The target is a putative toxin-antitoxin system toxin component of the PIN family, from Pseudomonadota.

Target sequence: MTKLVLDTDVIVAAMRSPTGASAALLGEALKKRLILLASVPLFIEYEAKCTEPEHLTAAGLTQLQSQLFLDGIAAIAQPVKTHYLWRPMLHDPNDEMVLEIAVNGGADAIVTFNLKDYGAVPGTFNIEVIKPSTAIRRLRQ

Starting minibinder sequence: SPKTFKEYPIVFLLFFYVVFDRQKKNGELSEEDIEVFEDFLSELLDVINMTKEEFLKMYEKFK

Folding the sequences together gives this model.
Amino acid sequence: MTKLVLDTDVIVAAMRSPTGASAALLGEALKKRLILLASVPLFIEYEAKCTEPEHLTAAGLTQLQSQLFLDGIAAIAQPVKTHYLWRPMLHDPNDEMVLEIAVNGGADAIVTFNLKDYGAVPGTFNIEVIKPSTAIRRLRQ
Amino acid sequence: SPKTFKEYPIVFLLFFYVVFDRQKKNGELSEEDIEVFEDFLSELLDVINMTKEEFLKMYEKFK
């Protein structure tokens, strides 16, 4: 079964756009067509970004509505422990966290809108970095 | 998985419908967008074995 880590920007996009590829990926996770990998620190980042007042205002959402979305993600995600001491390979600590989950969880891909943030590093672990539209197209082949 | 899919698919569907309903009422969605969402909703309702009528009744109590 395909194992994916969704970067926080993908989660925010899914919250804001139920007709987009990011929401479609969460739909495929609900259908058990993919395994969504996450850690406690990554989920805390999801909560922080999805509940920022600026993001709530831009999306037209209440705090309660964003929390229902986040509760859904928490229920379907497969937890990955990130207690392993990790030698930093990326500039951004949040990208480093996503990479660590992907390696420790045996992900096939990291899904993000910002492919360049990861460079060639995930490829050294046989982990792809792809956009949500690419991920959904491949699942439906 | 820590919970049953039937409980959590419902929560996701309720959330997505809140966003969809608001965007539709605000004129933010094309006919194509509406069709995409309706197909998305139909597929997930089939997975959880729930009719659209049952779902909309729950949505009215939820909102």

All structures and binding outcomes here are computed predictions, not measurements.

## Variant 1: position 16

Introducing valine in place of Phe16 into the binder sharply lowers its predicted affinity. Phe16, in the binder's first helix, rests against the target's Pro18, Ala23 and Phe69, whereas the valine variant has no reliable bound position. The short, branched side chain may fail to span that surface in this design. The starting design is kept.

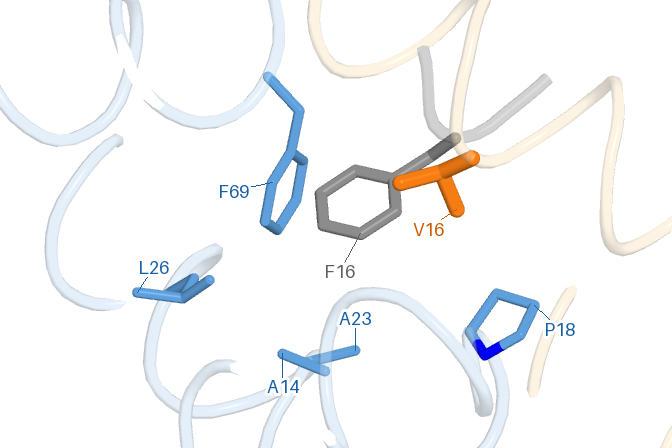
Valine (orange) in place of binder Phe16 (gray), with target residues including Pro18, Ala23 and Phe69 in blue. Only one of the repeated predictions is pictured each time, with dashes for its possible hydrogen bonds; some don't hold up in repeat predictions, and the text doesn't count them.

## Variant 2: position 44

Here tyrosine in place of Leu44 is examined, and modelled binding is greatly diminished. From the binder's second helix, leucine fits against the target's Gly27, Leu30 and Lys31. With tyrosine, no convincing complex emerges, perhaps because the long, rigid ring does not fit the shallow hollow over the glycine. Leucine stays.

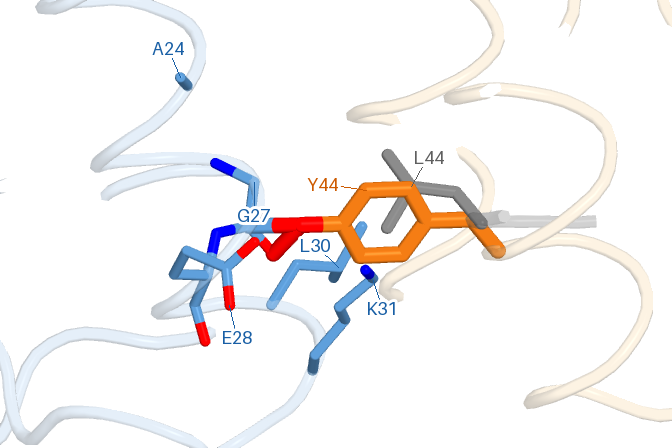
Tyrosine in place of binder Leu44, near target Gly27, Leu30 and Lys31.

## Variant 3: position 15

Proline in place of Phe15 yields a binder predicted to be much tighter. The phenylalanine, in the first helix, contacts the target's Met15, Leu61, Gln65 and Phe69. Proline keeps Leu61 and Phe69, gives up the others and adds Leu68. Elsewhere, binder Val18 reaches target Leu61 and binder Val19 reaches target Ala59, while binder Phe5 leaves target Lys32.

Proline is usually costly in a helix because it lacks a backbone amide hydrogen. Here its compact ring may let the helix settle closer to the target. This becomes the best design so far.

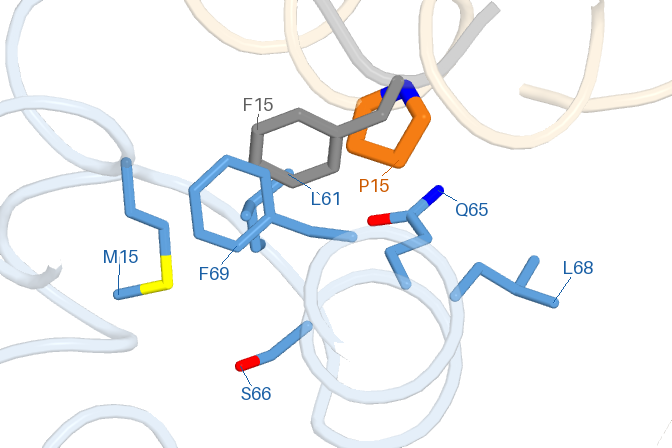
Proline in place of binder Phe15, among target Met15, Leu61, Gln65, Leu68 and Phe69.

## Variant 4: position 20

In the computational screen, glutamate in place of Phe20 is predicted to weaken binding severely. This first-helix phenylalanine only grazes target Pro18, yet the variant cannot be placed on the target with confidence. So light a contact does not explain the loss, though a charge here might disturb the binder's own packing. Phe20 is retained.

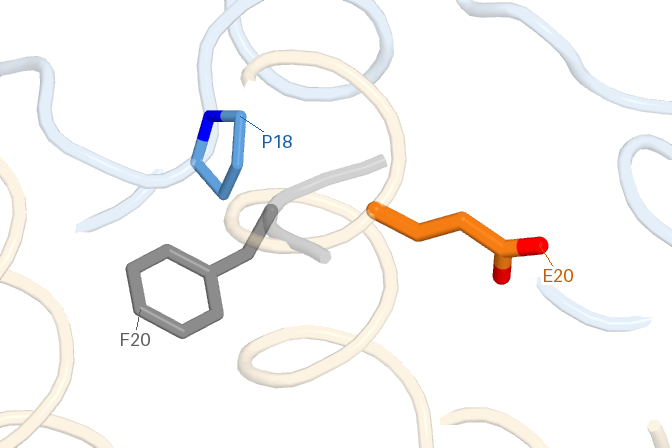
Glutamate in place of binder Phe20 near target Pro18, with the variant laid onto the earlier design's pose.

## Variant 5: position 36

Introducing isoleucine in place of Val36 keeps predicted affinity about level with the best design so far. Valine, in the second helix, just brushes target Thr19, and the longer isoleucine sits against it more fully. The added contact brings no evident benefit, so valine stays.

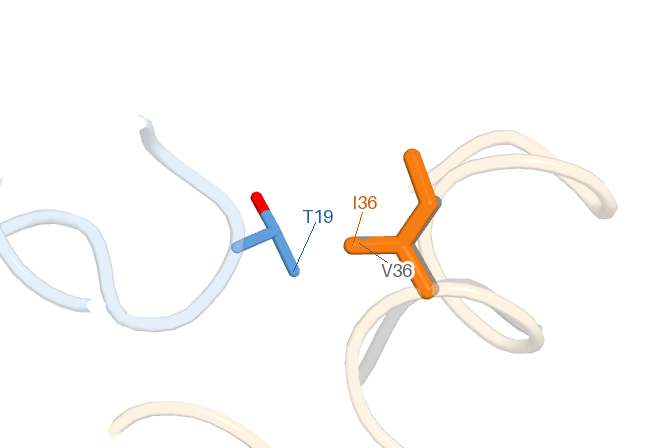
Isoleucine in place of binder Val36, beside target Thr19.

## Variant 6: position 44

Lysine in place of Leu44 is examined next, and computed binding falls steeply. Leucine's fit against target Gly27, Leu30 and Lys31 gives way to a complex with no dependable arrangement. Lysine would bring a positive charge onto a largely nonpolar patch beside the target's own lysine. Together with the tyrosine result, this suggests a site suited to a medium-sized nonpolar side chain, and leucine is kept.

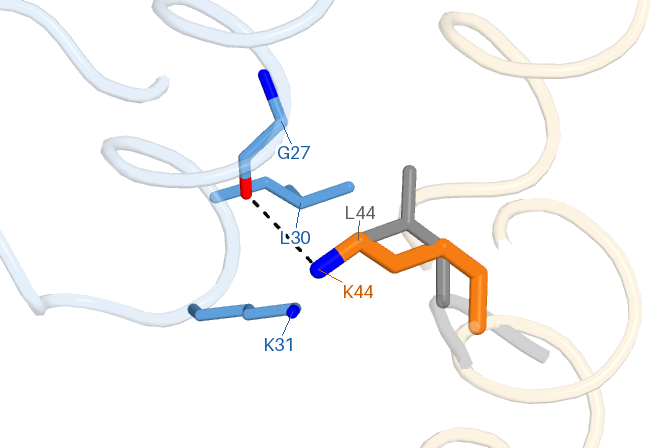
Lysine in place of binder Leu44, with target Gly27, Leu30 and Lys31.

## Variant 7: position 5

Leucine in place of Phe5 yields a binder predicted to be roughly equivalent to the best design so far. Neither side chain, near the start of the first helix, holds a consistent contact with the target, which probably explains the indifference. The replacement is not carried forward.

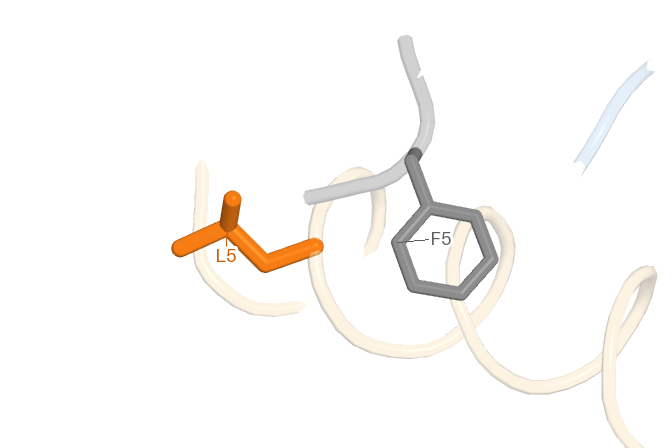
Leucine in place of binder Phe5, with the old binder laid onto the new pose and no target residue close enough to draw.

## Variant 8: position 43

Lysine in place of Glu43 is predicted to weaken binding. This second-helix glutamate forms a salt bridge with target Lys31, although it also lies near the negative charge of target Glu28. Lysine makes no lasting target contact. Losing the salt bridge apparently costs more than relieving the repulsion gains, and glutamate stays.

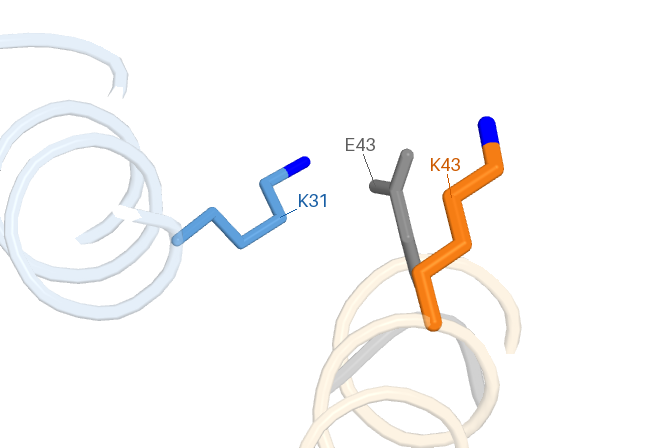
Lysine in place of binder Glu43, near target Lys31.

## Variant 9: position 43

Introducing isoleucine in place of Glu43 greatly lowers the expected affinity. Isoleucine leans on target Lys31 but cannot pair with its charge, and renewed contact between binder Phe5 and target Lys32 does not compensate. Both replacements at position 43 point to the value of the salt bridge, though the contacts do not explain why isoleucine costs more than lysine. Glu43 is kept.

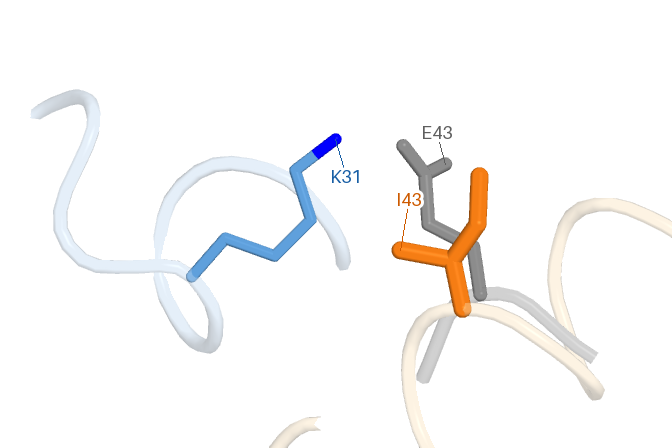
Isoleucine in place of binder Glu43, near target Lys31.

## Variant 10: position 18

Here methionine in place of Val18 is examined, and modelled binding is essentially unaffected. Both side chains reach from the first helix to target Leu61 and Gln65, so the extra length finds no new partner. Binder Leu29 picks up target Thr19 without apparent gain. Valine remains.

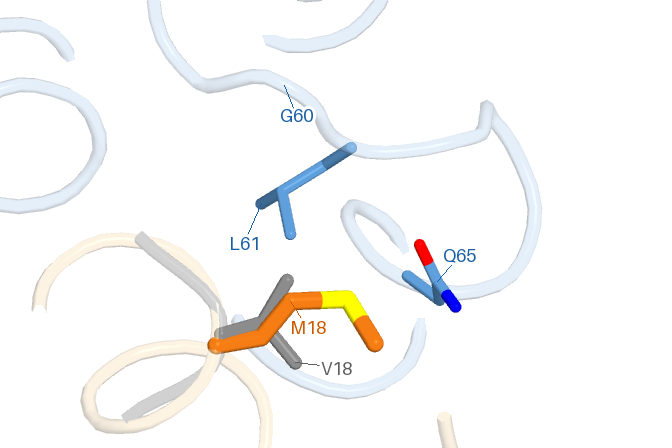
Methionine in place of binder Val18, with target Gly60, Leu61 and Gln65.

## Variant 11: position 16

Serine in place of Phe16, applied to this binder, yields tighter predicted binding. Where the ring lies against target Pro18, Ala23 and Phe69, serine only skims Pro18 and Phe69. Binder Val11, Pro15 and Leu29 gain contact with target Gly72, Gln65 and Thr19, respectively. Meanwhile, binder Phe12, Val18 and Phe40 lose target Gly72, Gln65 and Ala23, respectively.

These exchanges do not clearly explain the gain. Valine at position 16 fares badly beside binder Phe15, whereas serine is tested beside Pro15, so the difference may lie in the neighbour, the side chain or both. The design with Pro15 and Ser16 becomes the best design so far.

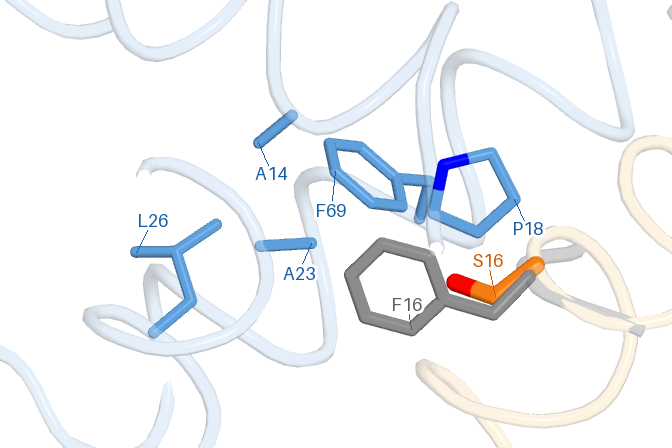
Serine in place of binder Phe16, with target Pro18, Ala23, Leu26 and Phe69.

## Variant 12: position 5

In the screen, leucine in place of Phe5, now alongside Ser16, is predicted to leave binding about unchanged. Phenylalanine makes only glancing contact with target Lys32, and leucine has no regular partner on the target. Little seems to be at stake, and Phe5 stays.

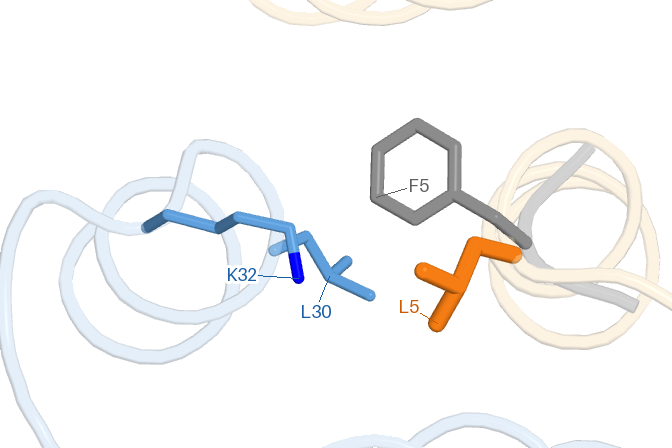
Leucine in place of binder Phe5, near target Leu30 and Lys32.

## Variant 13: position 37

Introducing glutamate in place of Phe37 sharply lowers computed affinity. Phe37 extends from the second helix onto Pro18 in a target loop, and the variant finds no well-defined binding mode. Aromatic rings pack well against proline, whereas a carboxylate would probably shed water there with no charge to pair with. Phenylalanine is retained.

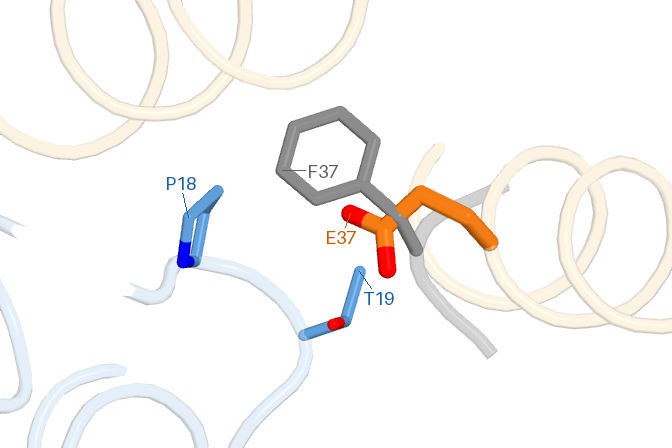
Glutamate in place of binder Phe37, beside target Pro18 and Thr19.

## Variant 14: position 11

Phenylalanine in place of Val11 is examined, and predicted binding hardly moves. Valine, in the first helix, touches target Leu68, Asp71 and Gly72, while phenylalanine touches only Leu68. A nonpolar contact with that leucine may be most of what this position needs. Valine is kept.

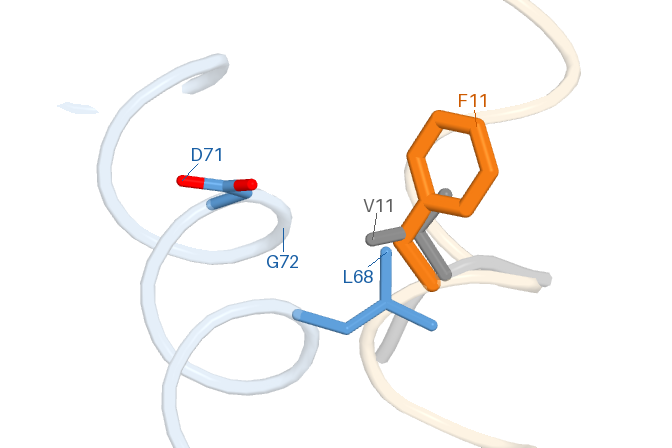
Phenylalanine in place of binder Val11, with target Leu68, Asp71 and Gly72.

## Variant 15: position 15

Phenylalanine in place of Pro15 yields a binder predicted to be far looser. Proline nestles among target Leu61, Gln65, Leu68 and Phe69, and restoring the large ring leaves the binder's placement uncertain. The predictions thus prefer proline whether binder position 16 holds phenylalanine or serine, consistent with a need for compactness or for the backbone shape that proline imposes. Pro15 stays.

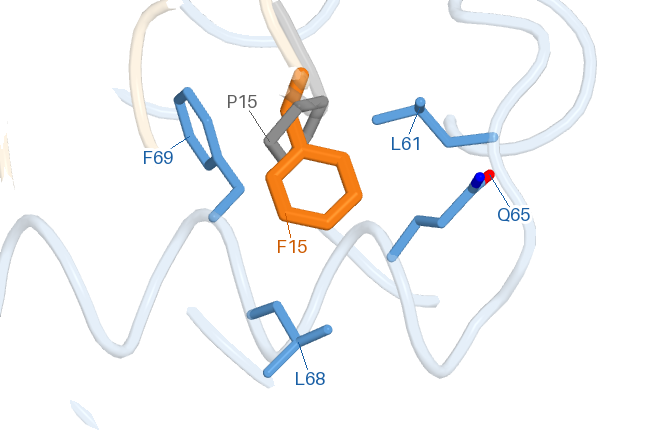
Phenylalanine in place of binder Pro15, among target Leu61, Gln65, Leu68 and Phe69.

## Variant 16: position 33

Histidine in place of Asp33 is predicted to weaken binding. Both residues sit against target Thr19, so the contacts do not account for the difference. Aspartate may better suit the early part of the binder's second helix, where negative charge tends to be stabilizing, and it is retained.

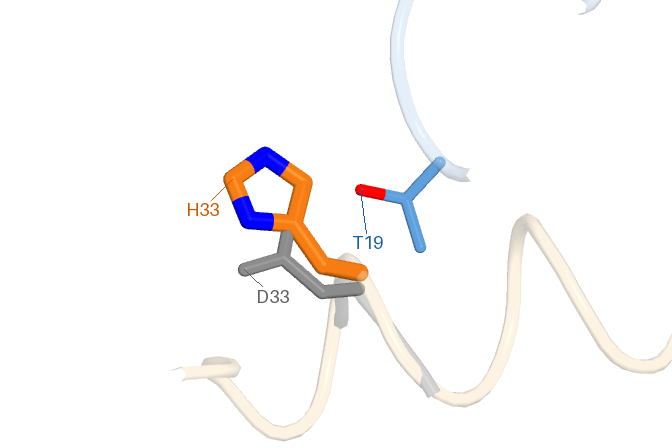
Histidine in place of binder Asp33, beside target Thr19.

## Variant 17: position 9

Introducing isoleucine in place of Pro9 raises the binder's predicted affinity. In the best design so far, this first-helix proline has no persistent target contact, whereas isoleucine reaches target Leu30. Binder Phe40 also regains target Ala23, and binder Val11 loses target Gly72.

The larger nonpolar side chain plausibly helps bury target Leu30, and restoring a backbone amide hydrogen may steady the helix. Ile9 is carried forward with Pro15 and Ser16.

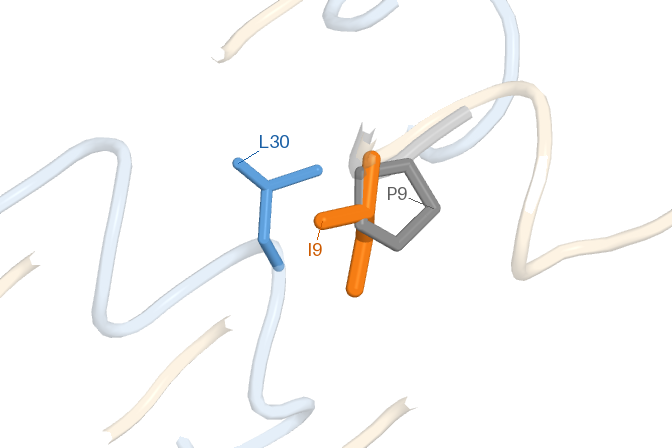
Isoleucine in place of binder Pro9, beside target Leu30.

## Variant 18: position 5

Here leucine in place of Phe5 is examined with Ile9 present, and modelled binding is much the same. Phenylalanine now rests on target Lys32, while leucine lightly brushes target Leu30, Lys32 and Ile76. The two appear interchangeable in every setting tried, and Phe5 remains.

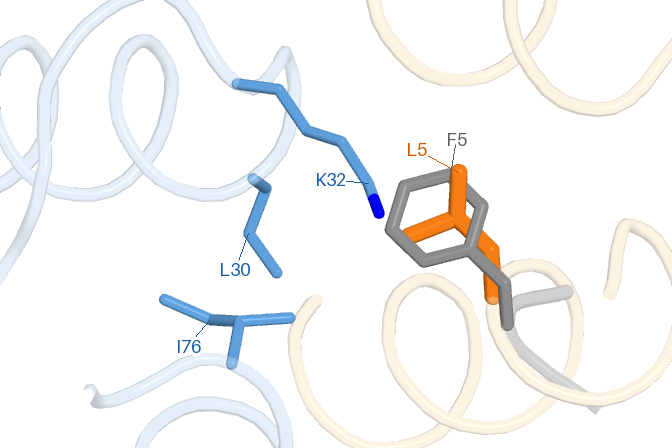
Leucine in place of binder Phe5, with target Leu30, Lys32 and Ile76.

## Variant 19: position 11

Aspartate in place of Val11 yields a binder expected to be looser. Both side chains contact target Leu68. Binder Lys3 gains a salt bridge with target Asp71 and binder Tyr8 meets target Asp71 and Gly72, while binder Phe40 loses target Ala23. Since phenylalanine is tolerated here, the likely cost is placing a charge against a leucine, which the new contacts do not repay. Valine stays.

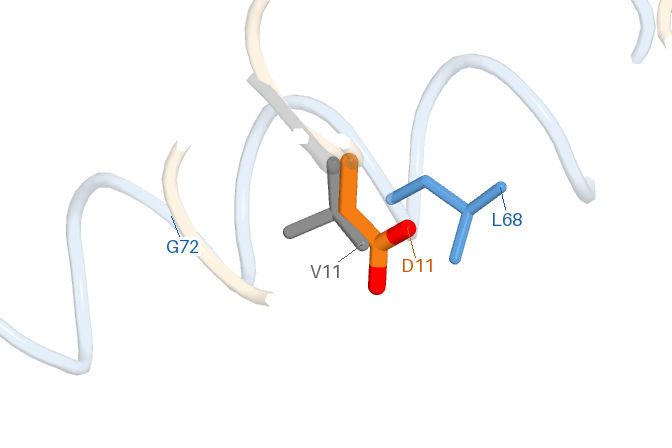
Aspartate in place of binder Val11, near target Leu68 and Gly72.

## The final design

The best design overall is variant 17, with isoleucine in place of Pro9, proline in place of Phe15 and serine in place of Phe16. It is predicted to bind far better than the starting design, and its interface is modelled with confidence.

Final sequence: SPKTFKEYIIVFLLPSYVVFDRQKKNGELSEEDIEVFEDFLSELLDVINMTKEEFLKMYEKFK

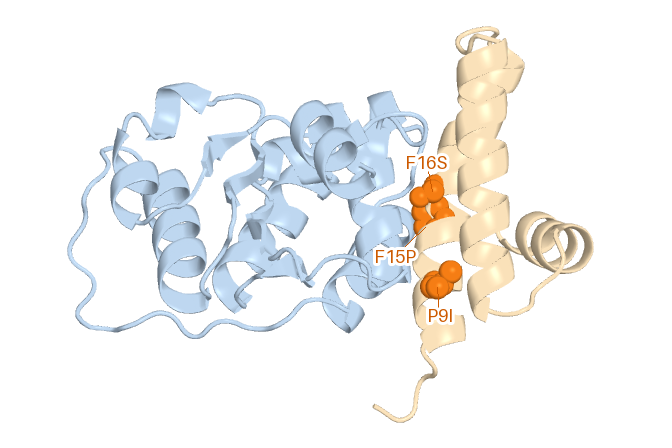
The whole final complex, with the target in pale blue, the binder in pale orange and the side chains of binder Ile9, Pro15 and Ser16 as orange spheres.

## What this target wants from a binder

The predictions favor a mostly nonpolar face with carefully sized side chains. On the binder's first helix, they prefer isoleucine to proline at position 9, against target Leu30, and proline to phenylalanine at 15, against target Leu61, Gln65, Leu68 and Phe69. With Pro15 present, serine is preferred to phenylalanine at 16. Position 11 suits a nonpolar residue facing target Leu68. Binder Phe12, Val19 and Phe40 add packing, and binder Arg22 and Gln23 hydrogen-bond to the target backbone at Ala58 and Arg16, respectively, though no variant tests these residues.

On the second helix, the predictions favor phenylalanine at 37 over target Pro18, leucine at 44 against target Gly27, Leu30 and Lys31, and glutamate at 43 to pair with target Lys31. Aspartate is preferred to histidine at 33. The nonpolar exchanges tried at binder positions 5, 18 and 36 make little difference.

The predictions argue against negative charge at binder positions 11, 20 and 37, lysine or tyrosine at 44, valine at 16 beside Phe15, and giving up the salt bridge at 43. More bulk or contact does not by itself improve predicted binding, which appears to depend on matching each side chain's shape and charge to its site.